User: A phenylalanine on one of the target's strands lies against several side chains of this nanobody. The target is an L-amino acid ligase C-terminal domain-containing protein from Chloroflexota.

Target sequence: MILRHAIGEEVQSVERDTYAAGVMMIPIPSAGMLKAVKGVEEAEAVPLITGVEITAQLHHLLVPLPEGASYLGFIFARGDTPEAVEEAIRQAHSRLHFEIRREIPVLSMR

Starting nanobody: EVQLVESGGGVVQPGGSLRLSCVASRIIPRIEAVAWYRQTPGNQRDWLATILPGDKTNYADSVKGRFTVSRDNAKNTVYLQMNSLRPEDTALYYCRDMFRNYWGQGTLVTVSS

This is the structural model for those sequences.
Amino acid sequence: MILRHAIGEEVQSVERDTYAAGVMMIPIPSAGMLKAVKGVEEAEAVPLITGVEITAQLHHLLVPLPEGASYLGFIFARGDTPEAVEEAIRQAHSRLHFEIRREIPVLSMR
Amino acid sequence: EVQLVESGGGVVQPGGSLRLSCVASRIIPRIEAVAWYRQTPGNQRDWLATILPGDKTNYADSVKGRFTVSRDNAKNTVYLQMNSLRPEDTALYYCRDMFRNYWGQGTLVTVSS
């Protein structure tokens, strides 16, 4: 048997009365100012999704890890199997659109 | 029927502290992910803080450094420690189980002189 170490960003399977659960911590893909978040209702409508929590604030500067200490939000799902939960989270994430404008410090600060 | 119960709200002076509790009923055998929200009349609920599996925490900028979320698994309870309270913190405070999408009824916090 070959053991492989998988590093996942999602929490998998809690065995409670035949259900699995998971969460995605939505990574910040690039530095910049958050201008808009679209697709939240669409993401929430994906089957098995129990919550989409946008924790980043509009018009605030985003700093990716490791320099930052935060995420864009979280996607929560619960279902019958870990595989179904993961698929639901990926589908919900694909519905979300984060408009990030790269902020250049005021170059004429003088 | 009632899955989560908040408690610990009350009246406190500015600069004071309160600790809120979110106790899960037996139909939630183990709390795994809980978020705290607050609501003032006529407004939507504002997200404040979340505790995830592995005790990972995240905070809204408005409360970071003043509020701390923690968990006691033996009591199936999540806490919100609120320090340096301001009049703007006056609200009805709710906890939410994020994997089951259950909400508590809320506990009122009033910060006034």

What surrounds that phenylalanine?

Advisor: It is the target's F76, in a site that also includes V23, M25, E53 and F74 on strands and E15 and Y19 in loops. Numbering runs sequentially along each chain, with no antibody scheme. Every structure here is predicted, and every verdict on binding is computed from those structures rather than measured.

User: Each mutant carries one swap in the binder and is compared with the working design, the best so far. What does P29Y in CDR1 do?

Advisor: P29 has no lasting contact with the target. The mutant ranks worse and is dropped. Tyrosine finds no partner either, so contacts don't explain the loss.

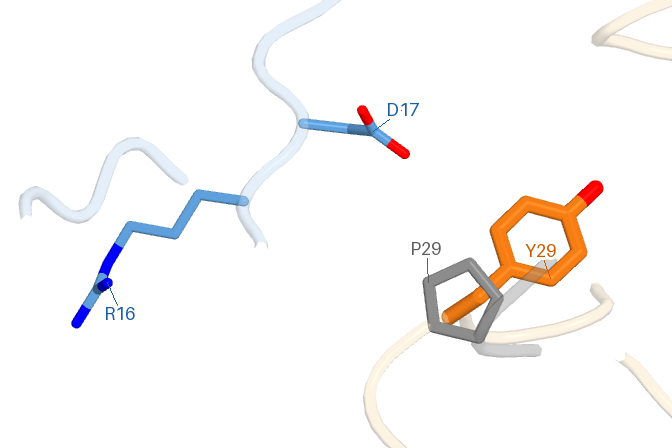
P29Y near target R16 and D17, with the old side chain gray, the new one orange and target residues blue. Each close-up shows one of several predicted models, with close polar atoms joined by dashes; the discussion ignores those that don't recur across predictions.

User: And R30N next door?

Advisor: R30 also stays clear of the target. The swap is predicted to be neutral, and asparagine is equally unengaged. The starting design stands.

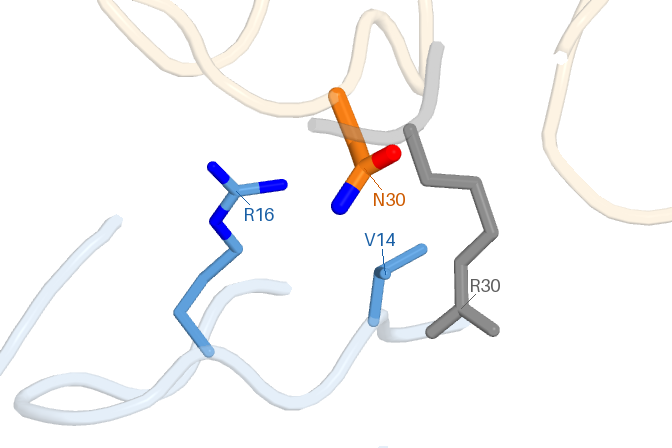
R30N with target V14 and R16.

User: What about N58Y in CDR2?

Advisor: N58 rests against the target's F74. This mutant ranks better and becomes the working design. Tyrosine keeps that contact and reaches the target's Y71, probably because a broad ring covers these aromatic residues better than a small amide does.

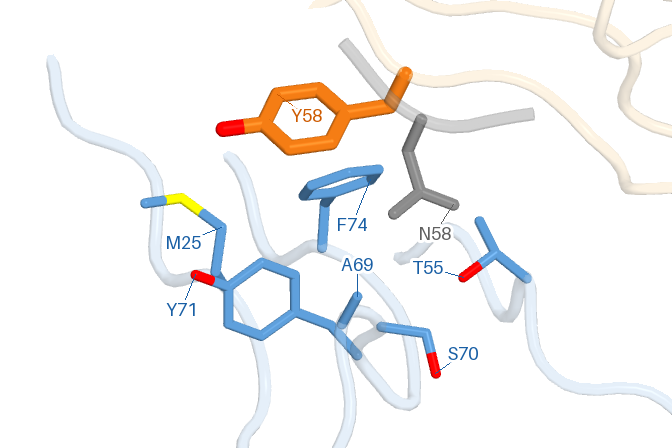
N58Y with target M25, Y71 and F74.

User: How does F99T in CDR3 fare?

Advisor: F99 lies across the target's A21, G22 and F76. Predicted affinity is far lower, so F99 stays. Threonine retains only A21, the binder moves, and its R96 loses a backbone hydrogen bond while gaining a salt bridge to the target's E53. Alanine and glycine offer little side-chain bulk, so a large ring is probably needed to fill the space above them.

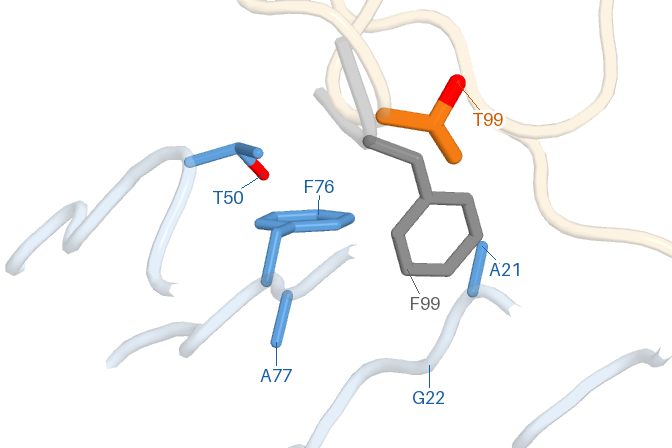
F99T with target A21, G22 and F76.

User: What happens with R96K, also in CDR3?

Advisor: R96 hydrogen-bonds to the backbone of the target's T50. The swap is computed to be unfavorable and is not kept. Lysine only grazes that residue, and the binder repositions. Positive charge alone seems insufficient without arginine's reach and hydrogen-bonding geometry.

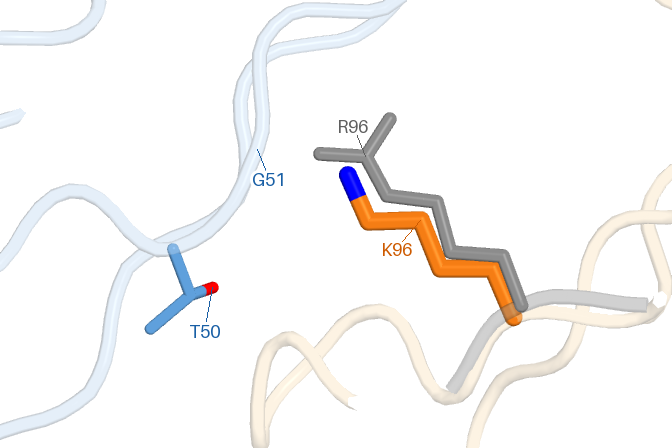
R96K with target T50 and G51.

User: The binder has its own T50, in CDR2. What does T50L do?

Advisor: That threonine hydrogen-bonds to the target's E53. The mutant is more likely to bind, by the model, so the working design now carries T50L and N58Y. Leucine gives up the bond but meets the target's F74 and F76, and the binder's W47 also reaches F74. Covering those rings appears to be worth more than the polar contact.

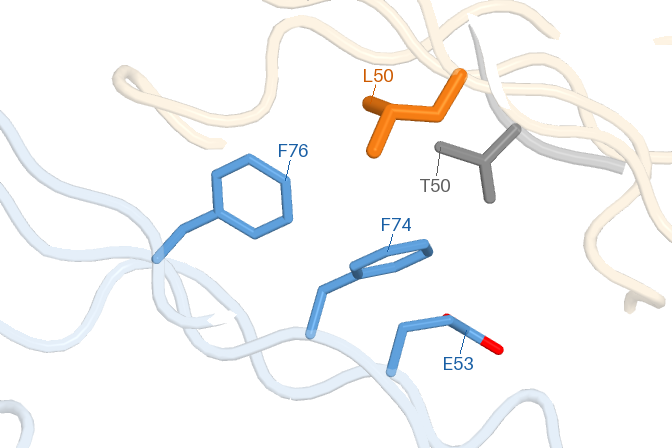
T50L with target E53, F74 and F76.

User: And R26Q in CDR1?

Advisor: R26 doesn't engage the target. The mutant ranks about the same and is not adopted. Glutamine makes no contact either, though the binder's N101 now touches the target's T50.

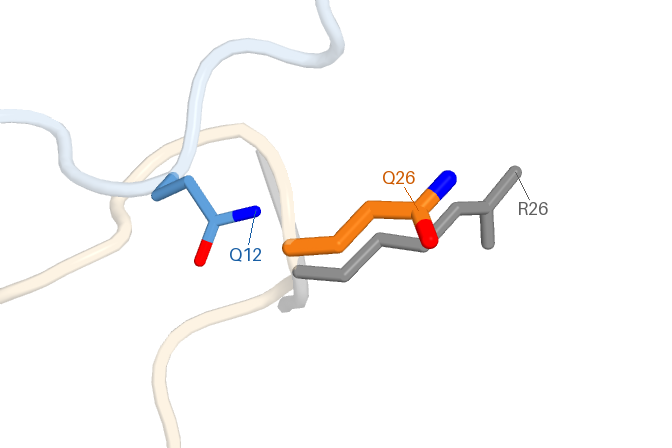
R26Q with target Q12.

User: What about P29Q?

Advisor: In the current working design, P29 touches the target's E15. Predicted affinity is essentially unchanged, and proline stays. Glutamine loses the contact, which suggests it contributes little.

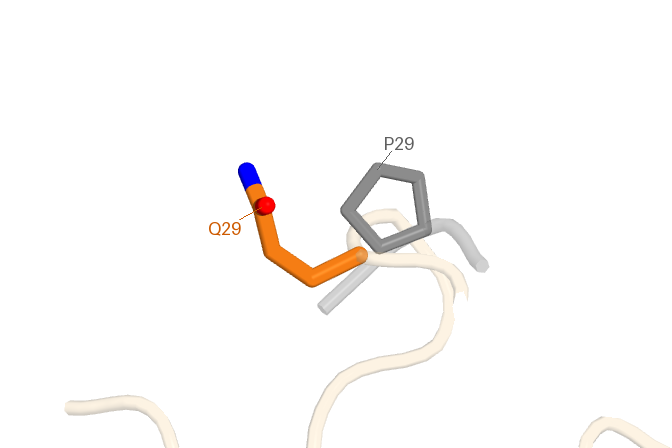
P29Q, with the old binder laid onto the new pose and no target residue close enough to draw.

User: How does Y58G compare?

Advisor: Y58 now lies against the target's M25, Y71 and F74. The swap is predicted to be deleterious, so tyrosine remains. Glycine touches none of them, and the binder settles differently, with its K56 meeting M25. Like the comparison with asparagine, this points to the value of the ring's surface.

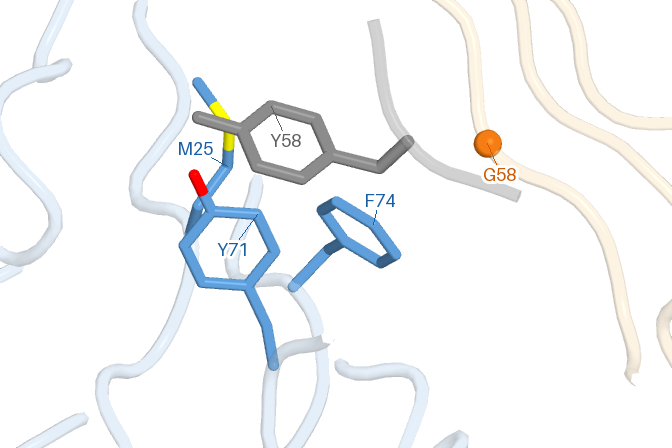
Y58G with target M25, Y71 and F74.

User: What does R96S do?

Advisor: R96 still has its bond to the backbone of the target's T50. The mutant ranks worse and is set aside. Serine appears too short to reach the target, and the binder's L52 also loses touch with the target's F76.

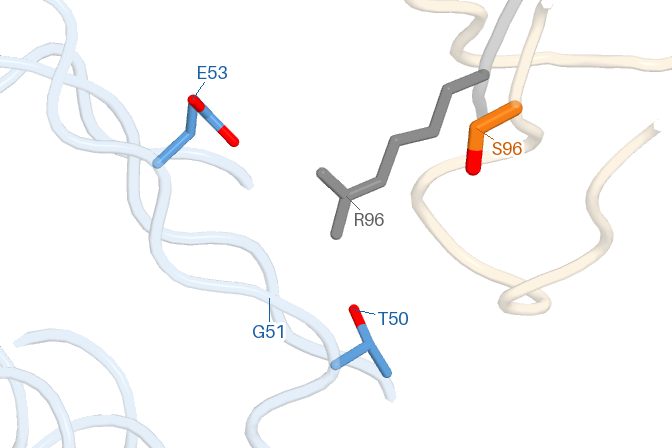
R96S with target T50, G51 and E53.

User: And M98I in CDR3?

Advisor: M98 touches the target's F76, and its backbone hydrogen-bonds to the target's T50. This mutant is far less likely to bind, by the model, so methionine stays. Isoleucine keeps both interactions, but the binder's W47 no longer lies against the target's E53, and its L52 leaves F76. R96 gains a salt bridge to E53. Branching near the backbone may disturb the neighbors, though the contacts don't settle it.

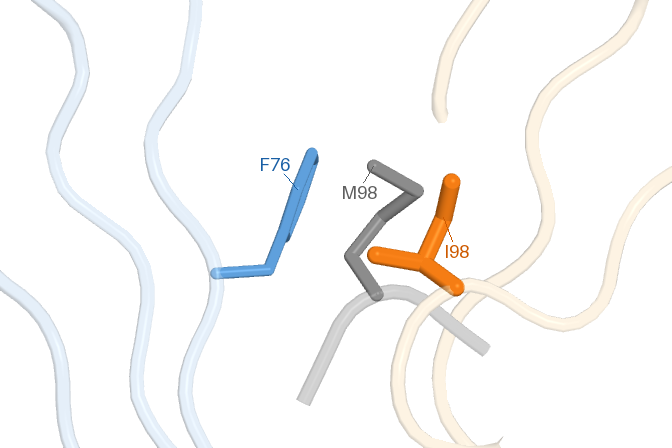
M98I with target F76.

User: What about R96W?

Advisor: This replaces the arginine bonded to the target's T50 backbone. It is computed to be strongly unfavorable and is discarded. Tryptophan reaches the target's F76, but the binder shifts, its L52 and F99 come off that ring, and M98 loses its backbone bond. The added bulk probably displaces more useful contacts than it supplies.

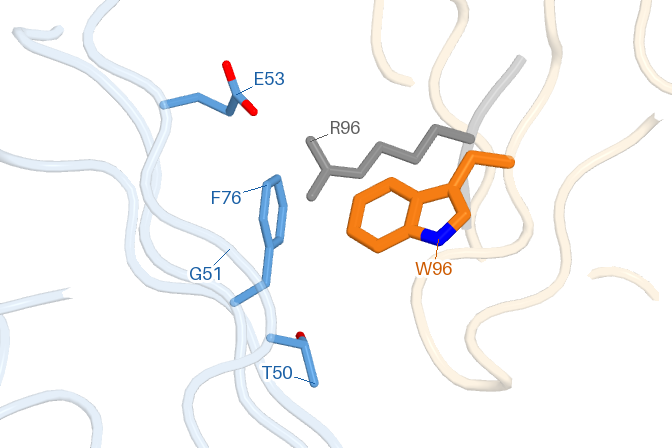
R96W with target T50, G51, E53 and F76.

User: How does L50M fare?

Advisor: The binder's L50 sits against the target's F74 and F76. The mutant ranks about level, so leucine is retained. Methionine touches the same rings, with some reshuffling of contacts around it. Either nonpolar chain seems to serve.

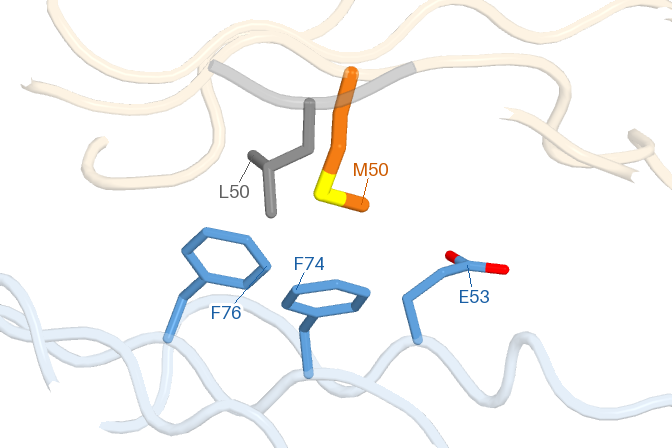
L50M with target E53, F74 and F76.

User: And R96E?

Advisor: The residue replaced is again the arginine bonded to the target's T50 backbone. Predicted affinity is much lower, and R96 stays. Glutamate makes no lasting contact, although the binder's R45 forms a salt bridge with the target's E53. Losing the backbone bond is common to all these swaps at 96, and a negative charge near E53 may add repulsion.

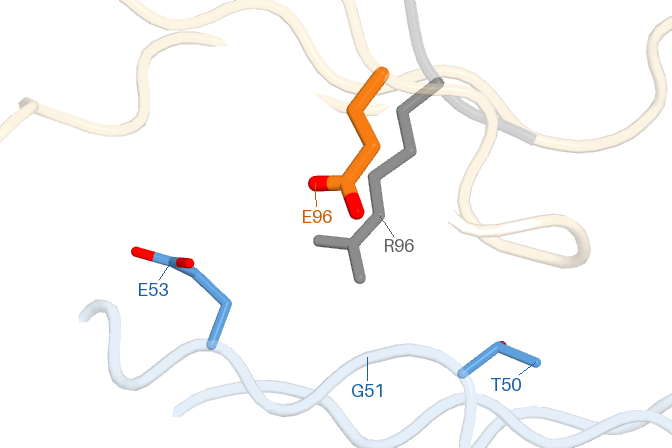
R96E with target T50, G51 and E53.

User: What happens with L50R?

Advisor: Here the leucine covering the target's F74 and F76 becomes arginine. The mutant ranks far worse and is not carried forward. Its placement is too uncertain for contacts to be described. A long, charged side chain plausibly fits badly against those rings, even with the target's E53 nearby.

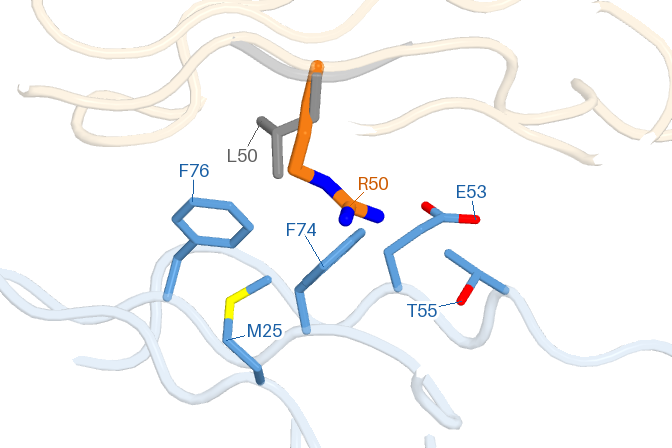
L50R laid onto the earlier design's pose, with target E53, F74 and F76.

User: What about L52H in CDR2?

Advisor: L52 contacts the target's V23 and F76. The swap is predicted to be strongly deleterious, so leucine remains. Histidine loses both and merely brushes the target's Q12. A polar ring probably suits this hydrophobic patch poorly.

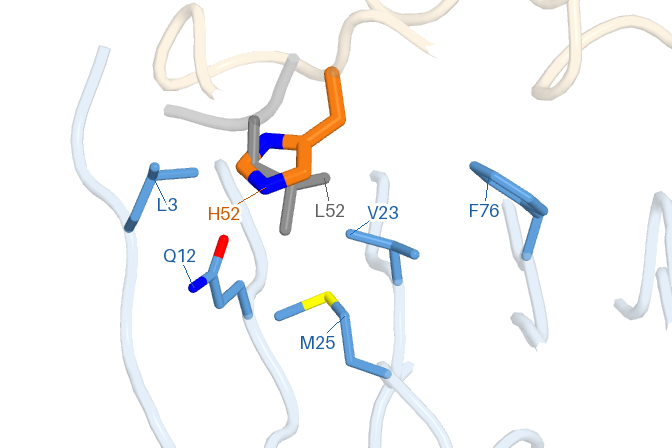
L52H with target Q12, V23 and F76.

User: And M98L?

Advisor: M98 supplies its contact with the target's F76 and its backbone bond to the target's T50. The mutant ranks worse, though less severely than M98I, and is dropped. Leucine preserves both interactions, and the binder's R96 again pairs with the target's E53. The contacts leave the loss unexplained, but both replacements are branched, so methionine's slender, flexible chain may fit better.

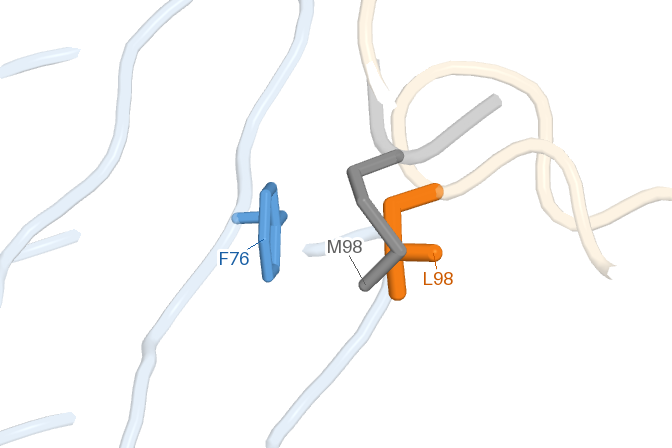
M98L with target F76.

User: What does A33H in CDR1 do?

Advisor: A33 is only in slight contact with the target's F76. By the model, the mutant is much less likely to bind, and alanine stays. Histidine makes no lasting contact, while the binder's F99 newly touches the target's A77. There may be little room for a larger residue here, but the contacts don't show why.

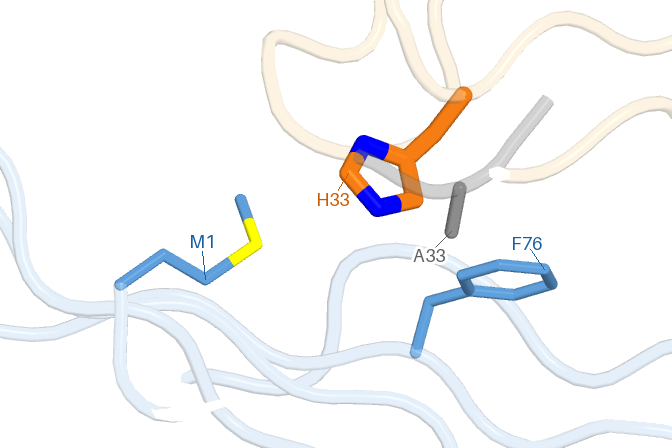
A33H with target M1 and F76.

User: Which design is best overall?

Advisor: The working design with T50L and N58Y, which ranks better than the start and has a confidently predicted interface.

Final sequence: EVQLVESGGGVVQPGGSLRLSCVASRIIPRIEAVAWYRQTPGNQRDWLALILPGDKTYYADSVKGRFTVSRDNAKNTVYLQMNSLRPEDTALYYCRDMFRNYWGQGTLVTVSS

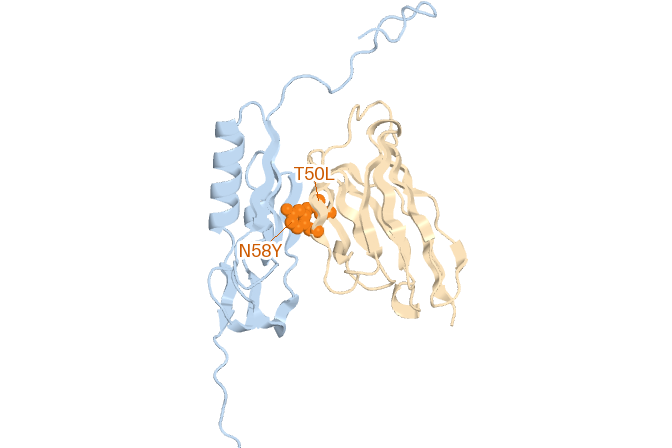
The final complex, with the target pale blue, the binder pale orange and side chains that differ from the start as orange spheres.

User: So what does this target want from a binder?

Advisor: The predictions favor nonpolar cover over the target's F74, F76 and their neighbors. That means leucine or methionine at binder position 50, leucine at 52, tyrosine at 58 toward the target's M25 and Y71, methionine at 98, and phenylalanine at 99 over the target's A21 and G22.

They also favor arginine at 96, which joins the backbone of M98 in hydrogen-bonding to the target's T50. The binder's Y37 and W47 contact the target's E53, but neither is tested by a swap. Positions 26 and 30 tolerate the polar swaps tried, and 29 accepts glutamine, whereas tyrosine there ranks worse in the starting design.

The predictions argue against arginine at 50, histidine at 33 or 52, branched residues at 98, small ones at 58 or 99, and every replacement tried at 96. A new salt bridge to the target's E53 is no assurance of progress, since it appears in several mutants that rank worse.